# Editing a nanobody against a DUF4160 protein

A lone histidine sits on a strand beside loops and an arginine-bearing helix in the target, a DUF4160 domain-containing protein from Cytophagales. What does this surface ask of a nanobody? Every structure and binding effect described here is computed, and none has been measured.

Target sequence: MPTVALLDGIKIEIFFRDHVPPHIHATSAEHEVLIVIEDGSIYEGSLPRKQLRIAVEYVQNNRTKLLDIWEKYNQK

Starting nanobody: QVQLVESGGGSVQAGGSLRLSCAASGQIDLILNMGWFRQAPGKEREGVAALWALTGRTYYADSVKGRFTVSLDNAKNTVYLQMNSLKPEDTALYYCAALVIVALDDDTYVNKKYWGQGTQVTVSA

The predicted pose of the binder on its target:
Amino acid sequence: MPTVALLDGIKIEIFFRDHVPPHIHATSAEHEVLIVIEDGSIYEGSLPRKQLRIAVEYVQNNRTKLLDIWEKYNQK
Amino acid sequence: QVQLVESGGGSVQAGGSLRLSCAASGQIDLILNMGWFRQAPGKEREGVAALWALTGRTYYADSVKGRFTVSLDNAKNTVYLQMNSLKPEDTALYYCAALVIVALDDDTYVNKKYWGQGTQVTVSA
Repeated sequence: MPTVALLDGIKIEIFFRDHVPPHIHATSAEHEVLIVIEDGSIYEGSLPRKQLRIAVEYVQNNRTKLLDIWEKYNQK
Repeated sequence: QVQLVESGGGSVQAGGSLRLSCAASGQIDLILNMGWFRQAPGKEREGVAALWALTGRTYYADSVKGRFTVSLDNAKNTVYLQMNSLKPEDTALYYCAALVIVALDDDTYVNKKYWGQGTQVTVSA
């Protein structure tokens, strides 16, 4: 379970999970959101507004890198 | 609530140009993606061009590459489609679409996809 980035107290991680589109987990304190890598949409959960924007911007800016990590971590 | 209002459609002779506009208004927290789709009579709707709002990445269908340009004015939440060297096969109803994040309340955000009503583009030989 690699931690991919730390952004102003937001931890971005990729977990091995079946049956979910390629996504990242963003956590900040007790909040967690799953964000779809392809488009930055919310799969599940939420973060406070400022942290959510930071996480979504990170995903959109790093889409190709995150998909590459996802593929390597989640074998097909 | 979010509304997409398209403008700029019309009729033009082959080789001509048109510029479509689509303004997004309402309570939008974040625009993720905006783009254009088209549907000709008897055909399935197809993606034409799209733009990822935070990165500026673009997508174009092969049939329009080099002729069409998508752009976004973030200050106006308005996406444009510049269509040059138009061909009769570009004739279609053009739809604006946006994928956005909206607030339901102070702590809850959801994705929403919105469509415009469409604007007709007709290209005569």

Residues are numbered sequentially along each chain, not by an antibody scheme. Each variant is made from, and compared with, the reference, meaning the best design so far. Edits are always in the binder, which begins without a reliably modelled position on the target.

## W52→H + T108→L

What follows from a smaller ring in CDR2 and a leucine in CDR3?

Prediction: W52→H + T108→L is expected to enhance affinity, and this variant becomes the reference. A defined complex emerges, with binder H52 against target Q60 and binder L108 against target H31, L47 and P48. Leucine plausibly suits that largely nonpolar patch better than the shorter, polar threonine, although neither edit is tested alone.

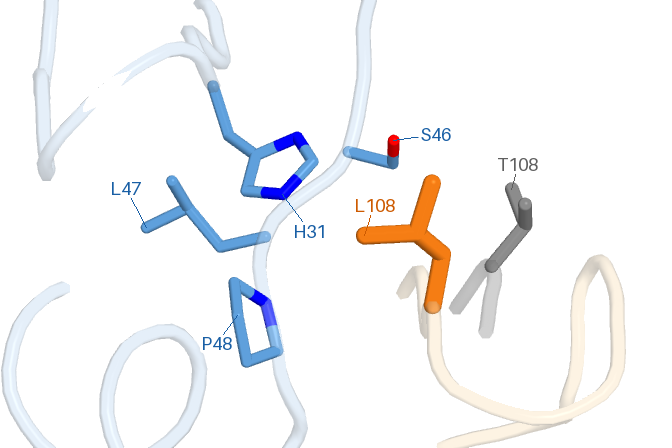
T108→L beside target H31, S46, L47 and P48, with the old binder laid onto the new pose, the old side chain gray, the new one orange and target residues blue. In every panel, a dashed line is a polar contact in that particular model; the text counts only contacts that most of the models share.

## H52→W + D107→N + V110→T

What if tryptophan returns to CDR2 while CDR3 loses a charge and gains a hydroxyl?

Prediction: H52→W + D107→N + V110→T is expected to enhance affinity, and all three edits are kept. Binder W52 still meets target Q60 and now also rests on D39, hydrogen-bonding to its backbone. Binder position 107 stays peripheral, while T110 trades valine's packing on target S46 for glancing contacts with I42, G45 and L52. Elsewhere, target R53 loses binder L54 but gains a salt bridge and a backbone hydrogen bond from binder D29. These new polar links may underlie the gain.

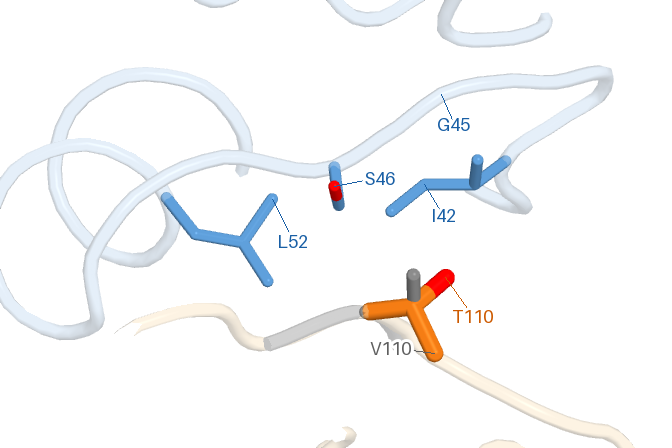
V110→T near target I42, G45, S46 and L52.

## D29→E + L99→K + Y109→W

How does a longer acid in CDR1 fare alongside lysine and tryptophan in CDR3?

Prediction: D29→E + L99→K + Y109→W is expected to reduce affinity sharply. In the reference, binder D29 forms salt bridges with target R49 and R53, L99 rests on target S41, and Y109 lies against target R49. The variant cannot be placed reliably, so the responsible edit is unknown.

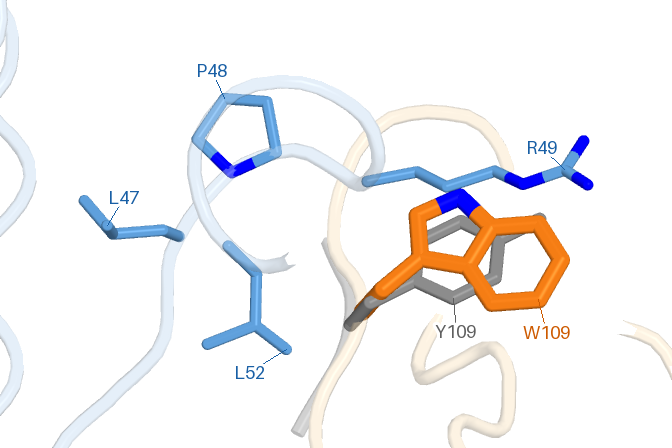
Y109→W near target L47, P48, R49 and L52.

## N107→G

What does removing a CDR3 side chain do?

Prediction: N107→G is expected to enhance affinity and joins the reference. The asparagine only grazes target H31, L47, P48 and R49, and glycine makes no lasting contact. Packing shifts elsewhere: binder I101 gains target L52, L108 gains target S46 and L54 gains target Q60, while binder L32 and N111 give up some contacts. Glycine's backbone freedom may let the loop settle more comfortably.

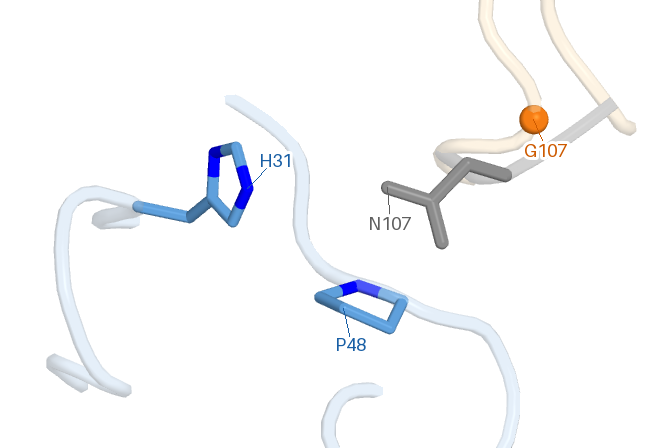
N107→G near target H31 and P48.

## R57→H + L99→I + L108→V

What happens with histidine in CDR2 and two beta-branched side chains in CDR3?

Prediction: R57→H + L99→I + L108→V is expected to reduce affinity greatly, so the reference stands. Binder R57 holds target E38 through a salt bridge and a hydrogen bond to its backbone, whereas the shorter, mostly neutral histidine merely brushes target Q60 and N61. Binder V108 no longer reaches target P48, and binder W52 loses its hydrogen bond to target D39. New packing of binder I99 on D39 apparently cannot compensate.

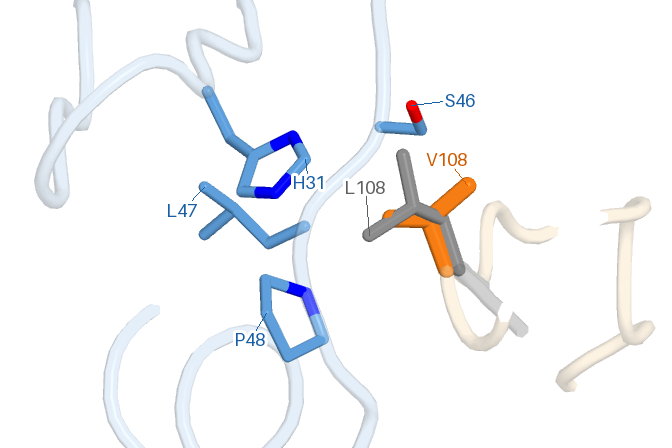
L108→V beside target H31, S46, L47 and P48.

## L99→F

How does an aromatic ring compare with leucine early in CDR3?

Prediction: L99→F is expected to reduce affinity and is dropped. Leucine packs against target S41, but phenylalanine finds no steady partner. The rigid ring probably fits this spot poorly, so extra bulk buys no extra contact.

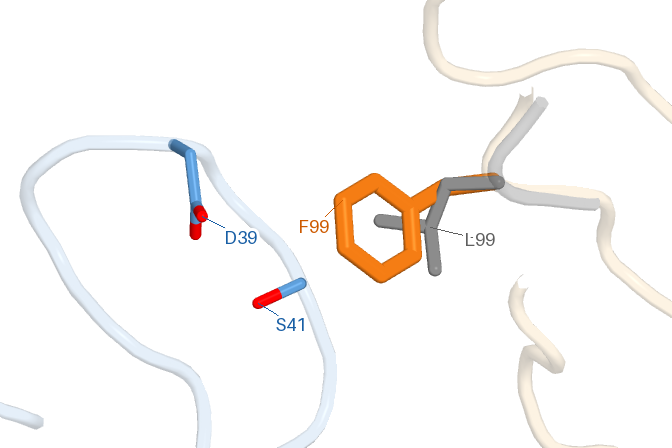
L99→F near target D39 and S41.

## L30→I + T110→I + N111→S

What comes of isoleucines in CDR1 and CDR3, together with a shorter polar residue?

Prediction: A large loss of affinity is expected from L30→I + T110→I + N111→S. Binder I30 keeps target R53, and S111 keeps asparagine's contacts with target I42. However, the reference's T110 hydrogen-bonds to the backbone of target G45, while isoleucine, lacking a hydroxyl, leans on target S46 instead. The bond from binder W52 to target D39 also disappears. Losing these links to the target's backbone is a plausible cause.

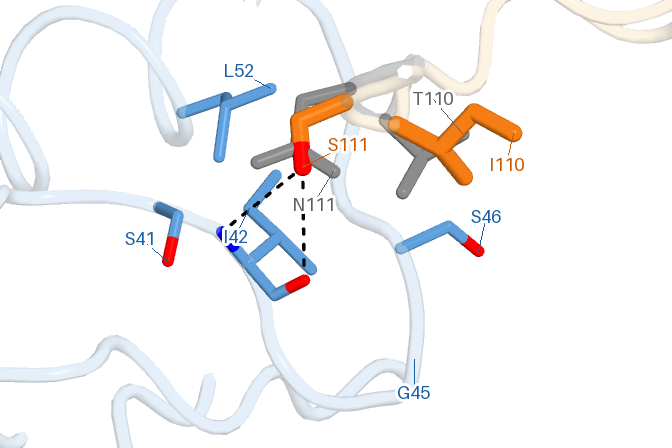
T110→I + N111→S near target S41, I42, G45, S46 and L52.

## L54→Y + T55→N

What if neighbouring CDR2 residues offer new polar groups to the target's helix?

Prediction: L54→Y + T55→N is expected to reduce affinity steeply. Binder Y54 gains a hydrogen bond to the backbone of target Q60 but gives up leucine's contact with E57. Binder position 55 leaves Q60 and only skims target N61. Nearby, binder W52 and R57 lose their bonds to the backbone of target D39 and E38, suggesting that the new bond comes at the expense of the loop's wider fit.

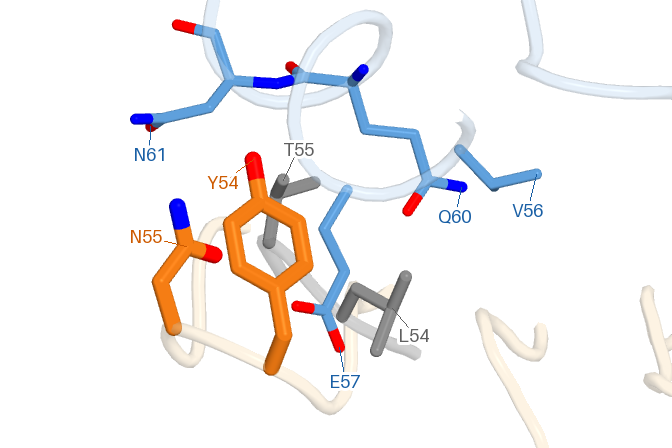
L54→Y + T55→N near target V56, E57, Q60 and N61.

## Y109→F + N111→R

How does CDR3 respond to losing a hydroxyl and gaining an arginine?

Prediction: Y109→F + N111→R is expected to reduce affinity severely, and no dependable complex emerges. In the reference, binder Y109 pairs backbone to backbone with target L47, and N111 nestles against target I42, hydrogen-bonding to its backbone. Arginine may be too long for that role, but the missing hydroxyl could also matter.

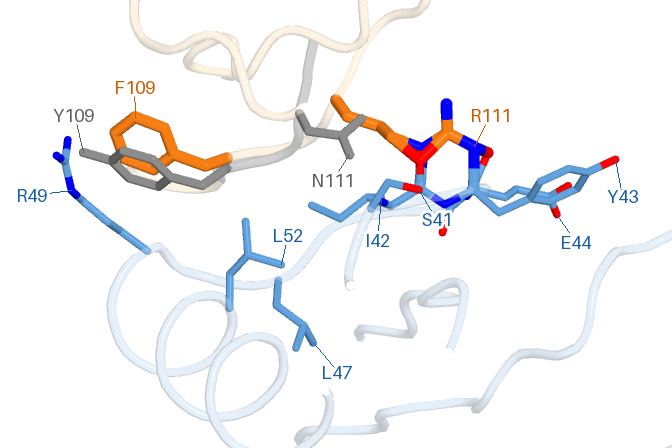
Y109→F + N111→R near target S41, I42, L47, R49 and L52.

## T55→Q + Y109→K

What do a longer amide in CDR2 and a positive charge in CDR3 bring?

Prediction: With T55→Q + Y109→K, expected affinity falls far below the reference's. Where threonine packs against target Q60, glutamine hydrogen-bonds to Q60 and N61, yet binder W52 and R57 again lose their bonds to the target's backbone. Binder K109 keeps the pairing with target L47 but brings a like charge close to R49. Repulsion and a disturbed CDR2 may both contribute.

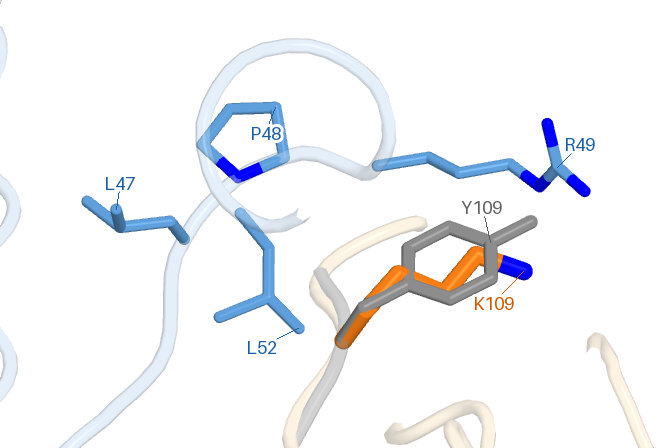
Y109→K near target L47, P48, R49 and L52.

## R57→F + T110→S + N111→P

What happens when polar residues in CDR2 and CDR3 become phenylalanine, serine and proline?

Prediction: R57→F + T110→S + N111→P is expected to reduce affinity greatly, leaving the binder's position uncertain. The original residues bond to the backbone of target E38, G45 and I42, respectively. Serine retains a hydroxyl, but phenylalanine cannot form a salt bridge and proline cannot donate a hydrogen bond, making those two the likelier causes.

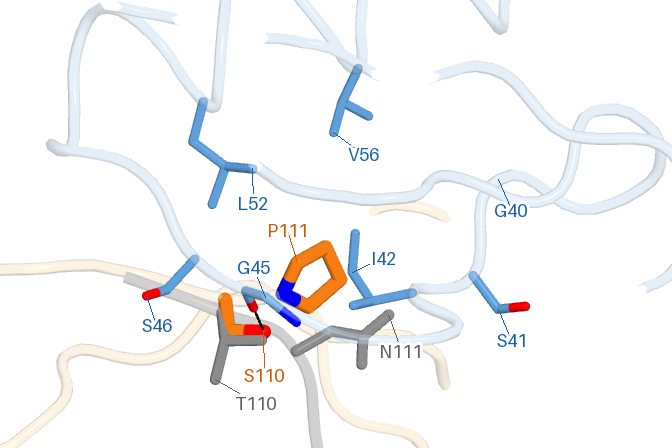
T110→S + N111→P near target G40, S41, I42, G45 and S46.

## L32→F + Y109→W

How does added aromatic bulk in CDR1 and CDR3 play out?

Prediction: L32→F + Y109→W is expected to reduce affinity sharply. Binder F32 packs against target G40, S41 and V56, where leucine makes only light contact, and W109 preserves tyrosine's contacts with target L47 and R49. Meanwhile, binder R57 loses its salt bridge to target E38, and binder D29 its packing on R49. The larger rings may nudge other residues out of place.

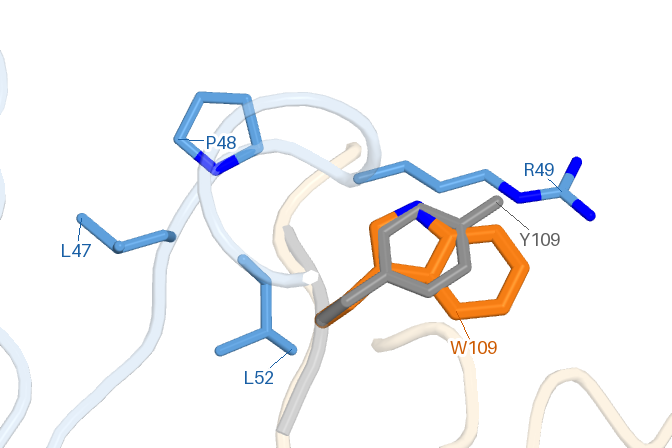
Y109→W beside target L47, P48, R49 and L52.

## D29→E + L99→P

What if glutamate in CDR1 is paired with proline in CDR3?

Prediction: Much weaker affinity is expected for D29→E + L99→P, which has no trustworthy docked arrangement. In the reference, binder D29 forms a salt bridge with target R49, and L99 touches target S41. Glutamate keeps the charge but moves it outward, and proline may distort the base of CDR3. Their effects cannot be separated.

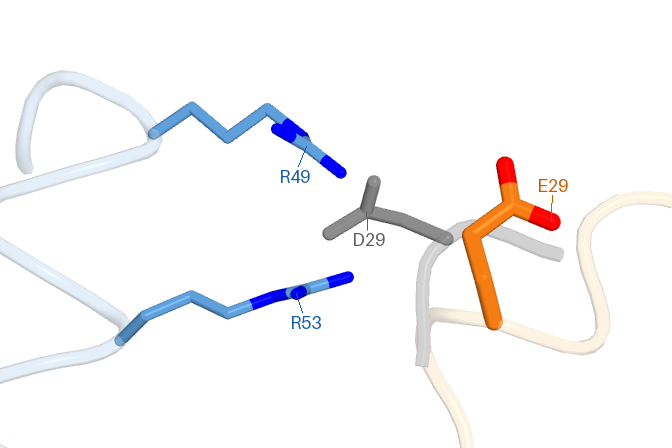
D29→E near target R49 and R53, with the variant laid onto the earlier design's pose.

## R57→L + L108→S + Y109→H

What results from making CDR2 less polar and CDR3 more polar?

Prediction: R57→L + L108→S + Y109→H is expected to reduce affinity severely, with no reliable complex to inspect. Leucine cannot replace arginine's charge pairing with target E38, serine offers little to the patch around target H31 and P48, and histidine presents a smaller ring to target R49. Any of these could contribute.

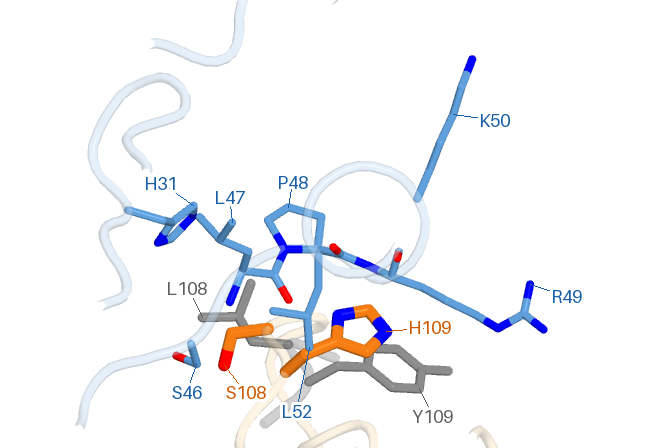
L108→S + Y109→H near target H31, S46, L47, P48 and R49, with the variant laid onto the earlier design's pose.

## Y109→E

How does a CDR3 acid fare next to a target arginine?

Prediction: Y109→E alone is expected to reduce affinity greatly. Like tyrosine, glutamate pairs with the backbone of target L47 and lies against R49, but no salt bridge appears. The unchanged contacts do not explain the loss. Since earlier variants carrying other rings or lysine here also fare badly, tyrosine's particular shape and chemistry may matter.

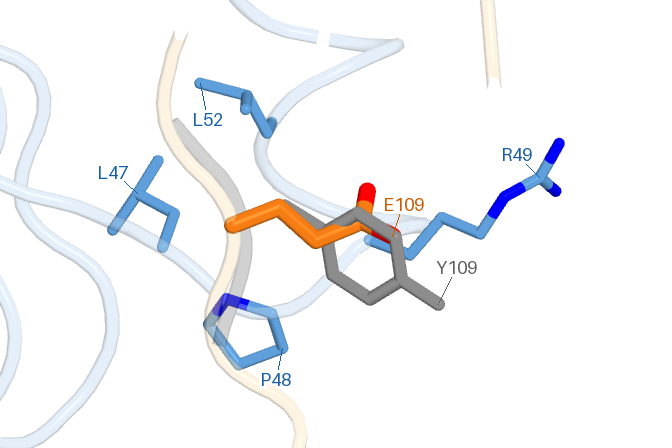
Y109→E near target L47, P48, R49 and L52.

## A53→P

What does proline do at a CDR2 position off the contact surface?

Prediction: A53→P is expected to enhance affinity and is carried forward. Neither residue touches the target steadily, but binder L32 now packs against target V56, and binder T55 against target N61. Proline restricts the backbone and may hold CDR2 in a shape that suits the helix.

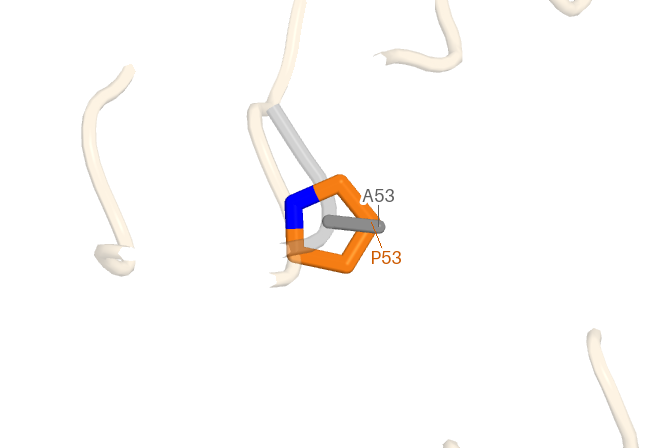
A53→P, with no target residue close enough to be drawn.

## L30→I + T55→N

How do these CDR1 and CDR2 edits behave with binder P53 in place?

Prediction: L30→I + T55→N is expected to leave affinity about unchanged, so the reference stays. Binder I30 meets target R53 as leucine does. Binder N55 exchanges threonine's packing on target Q60 and N61 for a hydrogen bond to the Q60 backbone. Binder W52 gains contact with Q60, while binder D29 loses its salt bridge to R53. The trades appear to balance.

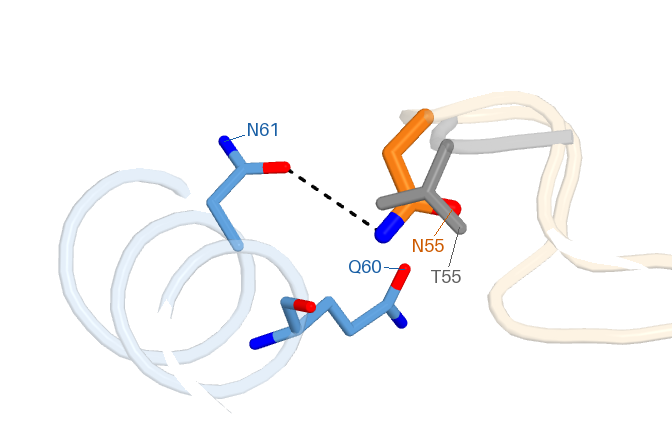
T55→N near target Q60 and N61.

## L54→Y

What does this CDR2 tyrosine do on its own?

Prediction: No clear change in affinity is expected from L54→Y, and it is not adopted. Tyrosine retains leucine's packing on target E57 and Q60 and adds packing and a hydrogen bond at N61, which binder T55 stops touching. The earlier loss with L54→Y + T55→N may therefore reflect the combination, or the absence of binder P53.

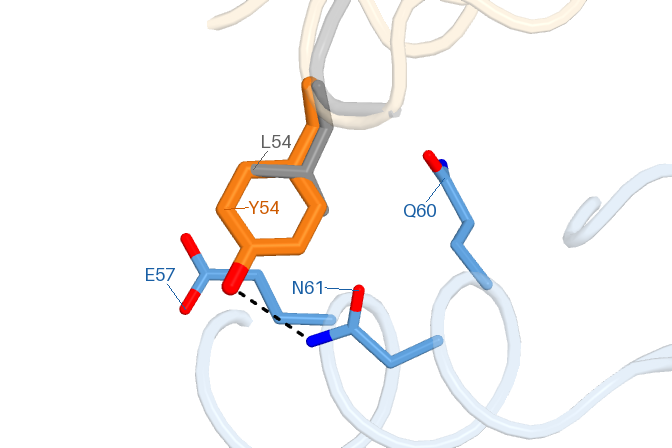
L54→Y beside target E57, Q60 and N61.

## L30→I + L32→I + L104→A

What if two CDR1 leucines are reshaped and one in CDR3 is trimmed?

Prediction: L30→I + L32→I + L104→A is expected to keep affinity roughly level, and the reference is retained. Binder I30 still meets target R53. Binder I32 shifts from target V56 to G40 while keeping its backbone bond to Q60. Binder L104 only brushes target S46, so alanine probably sacrifices little. Binder N33 gains a bond to the backbone of target D39, while binder D29 loses its salt bridge to R53.

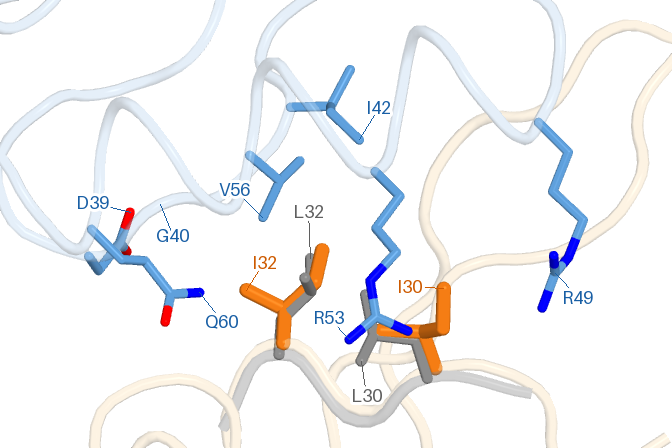
L30→I + L32→I near target G40, R53, V56 and Q60.

## The resulting design and the target's preferences

The best design is the reference established by A53→P. It differs from the start by A53→P + D107→G + T108→L + V110→T, which together are expected to enhance affinity greatly and give a confidently modelled interface.

Final sequence: QVQLVESGGGSVQAGGSLRLSCAASGQIDLILNMGWFRQAPGKEREGVAALWPLTGRTYYADSVKGRFTVSLDNAKNTVYLQMNSLKPEDTALYYCAALVIVALDDGLYTNKKYWGQGTQVTVSA

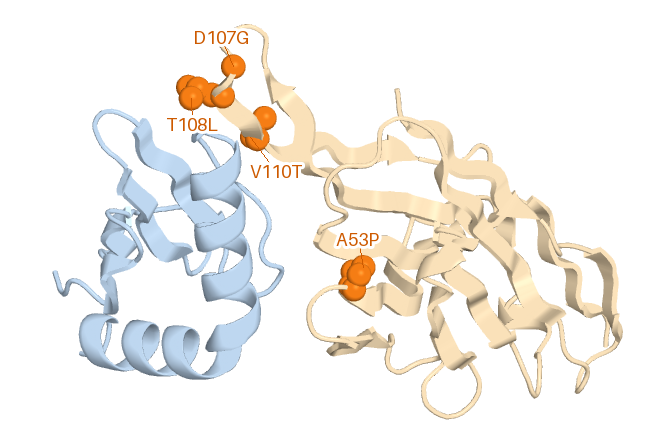
The whole final complex, with the target pale blue, the binder pale orange and side chains that differ from the start as orange spheres.

In CDR3, the predictions favor leucine at 108 for the patch formed by target H31, S46, L47 and P48, and tyrosine at 109 against target R49. Compact polar residues, T110 and N111, bond to the backbone of target G45 and I42, while the binder's aliphatic L99 and I101 cover target S41 and L52.

In CDR2, they favor W52 bonded to the backbone of target D39 and R57 paired with target E38, despite the like charge of target R63 nearby. In CDR1, D29 supplies an acid for target R49 and R53, although the R53 bridge appears dispensable. Binder positions 30, 32, 54 and 55 line the helix and accept some alternatives. Proline at binder position 53 and glycine at 107 help without steady contact, probably through loop shape.

The predictions argue against an acid at binder position 109 or phenylalanine at 99 and, less directly, against any replacement of binder R57, L108 or Y109. They also disfavor combinations that add local contacts while giving up hydrogen bonds to the backbone of the target's loop.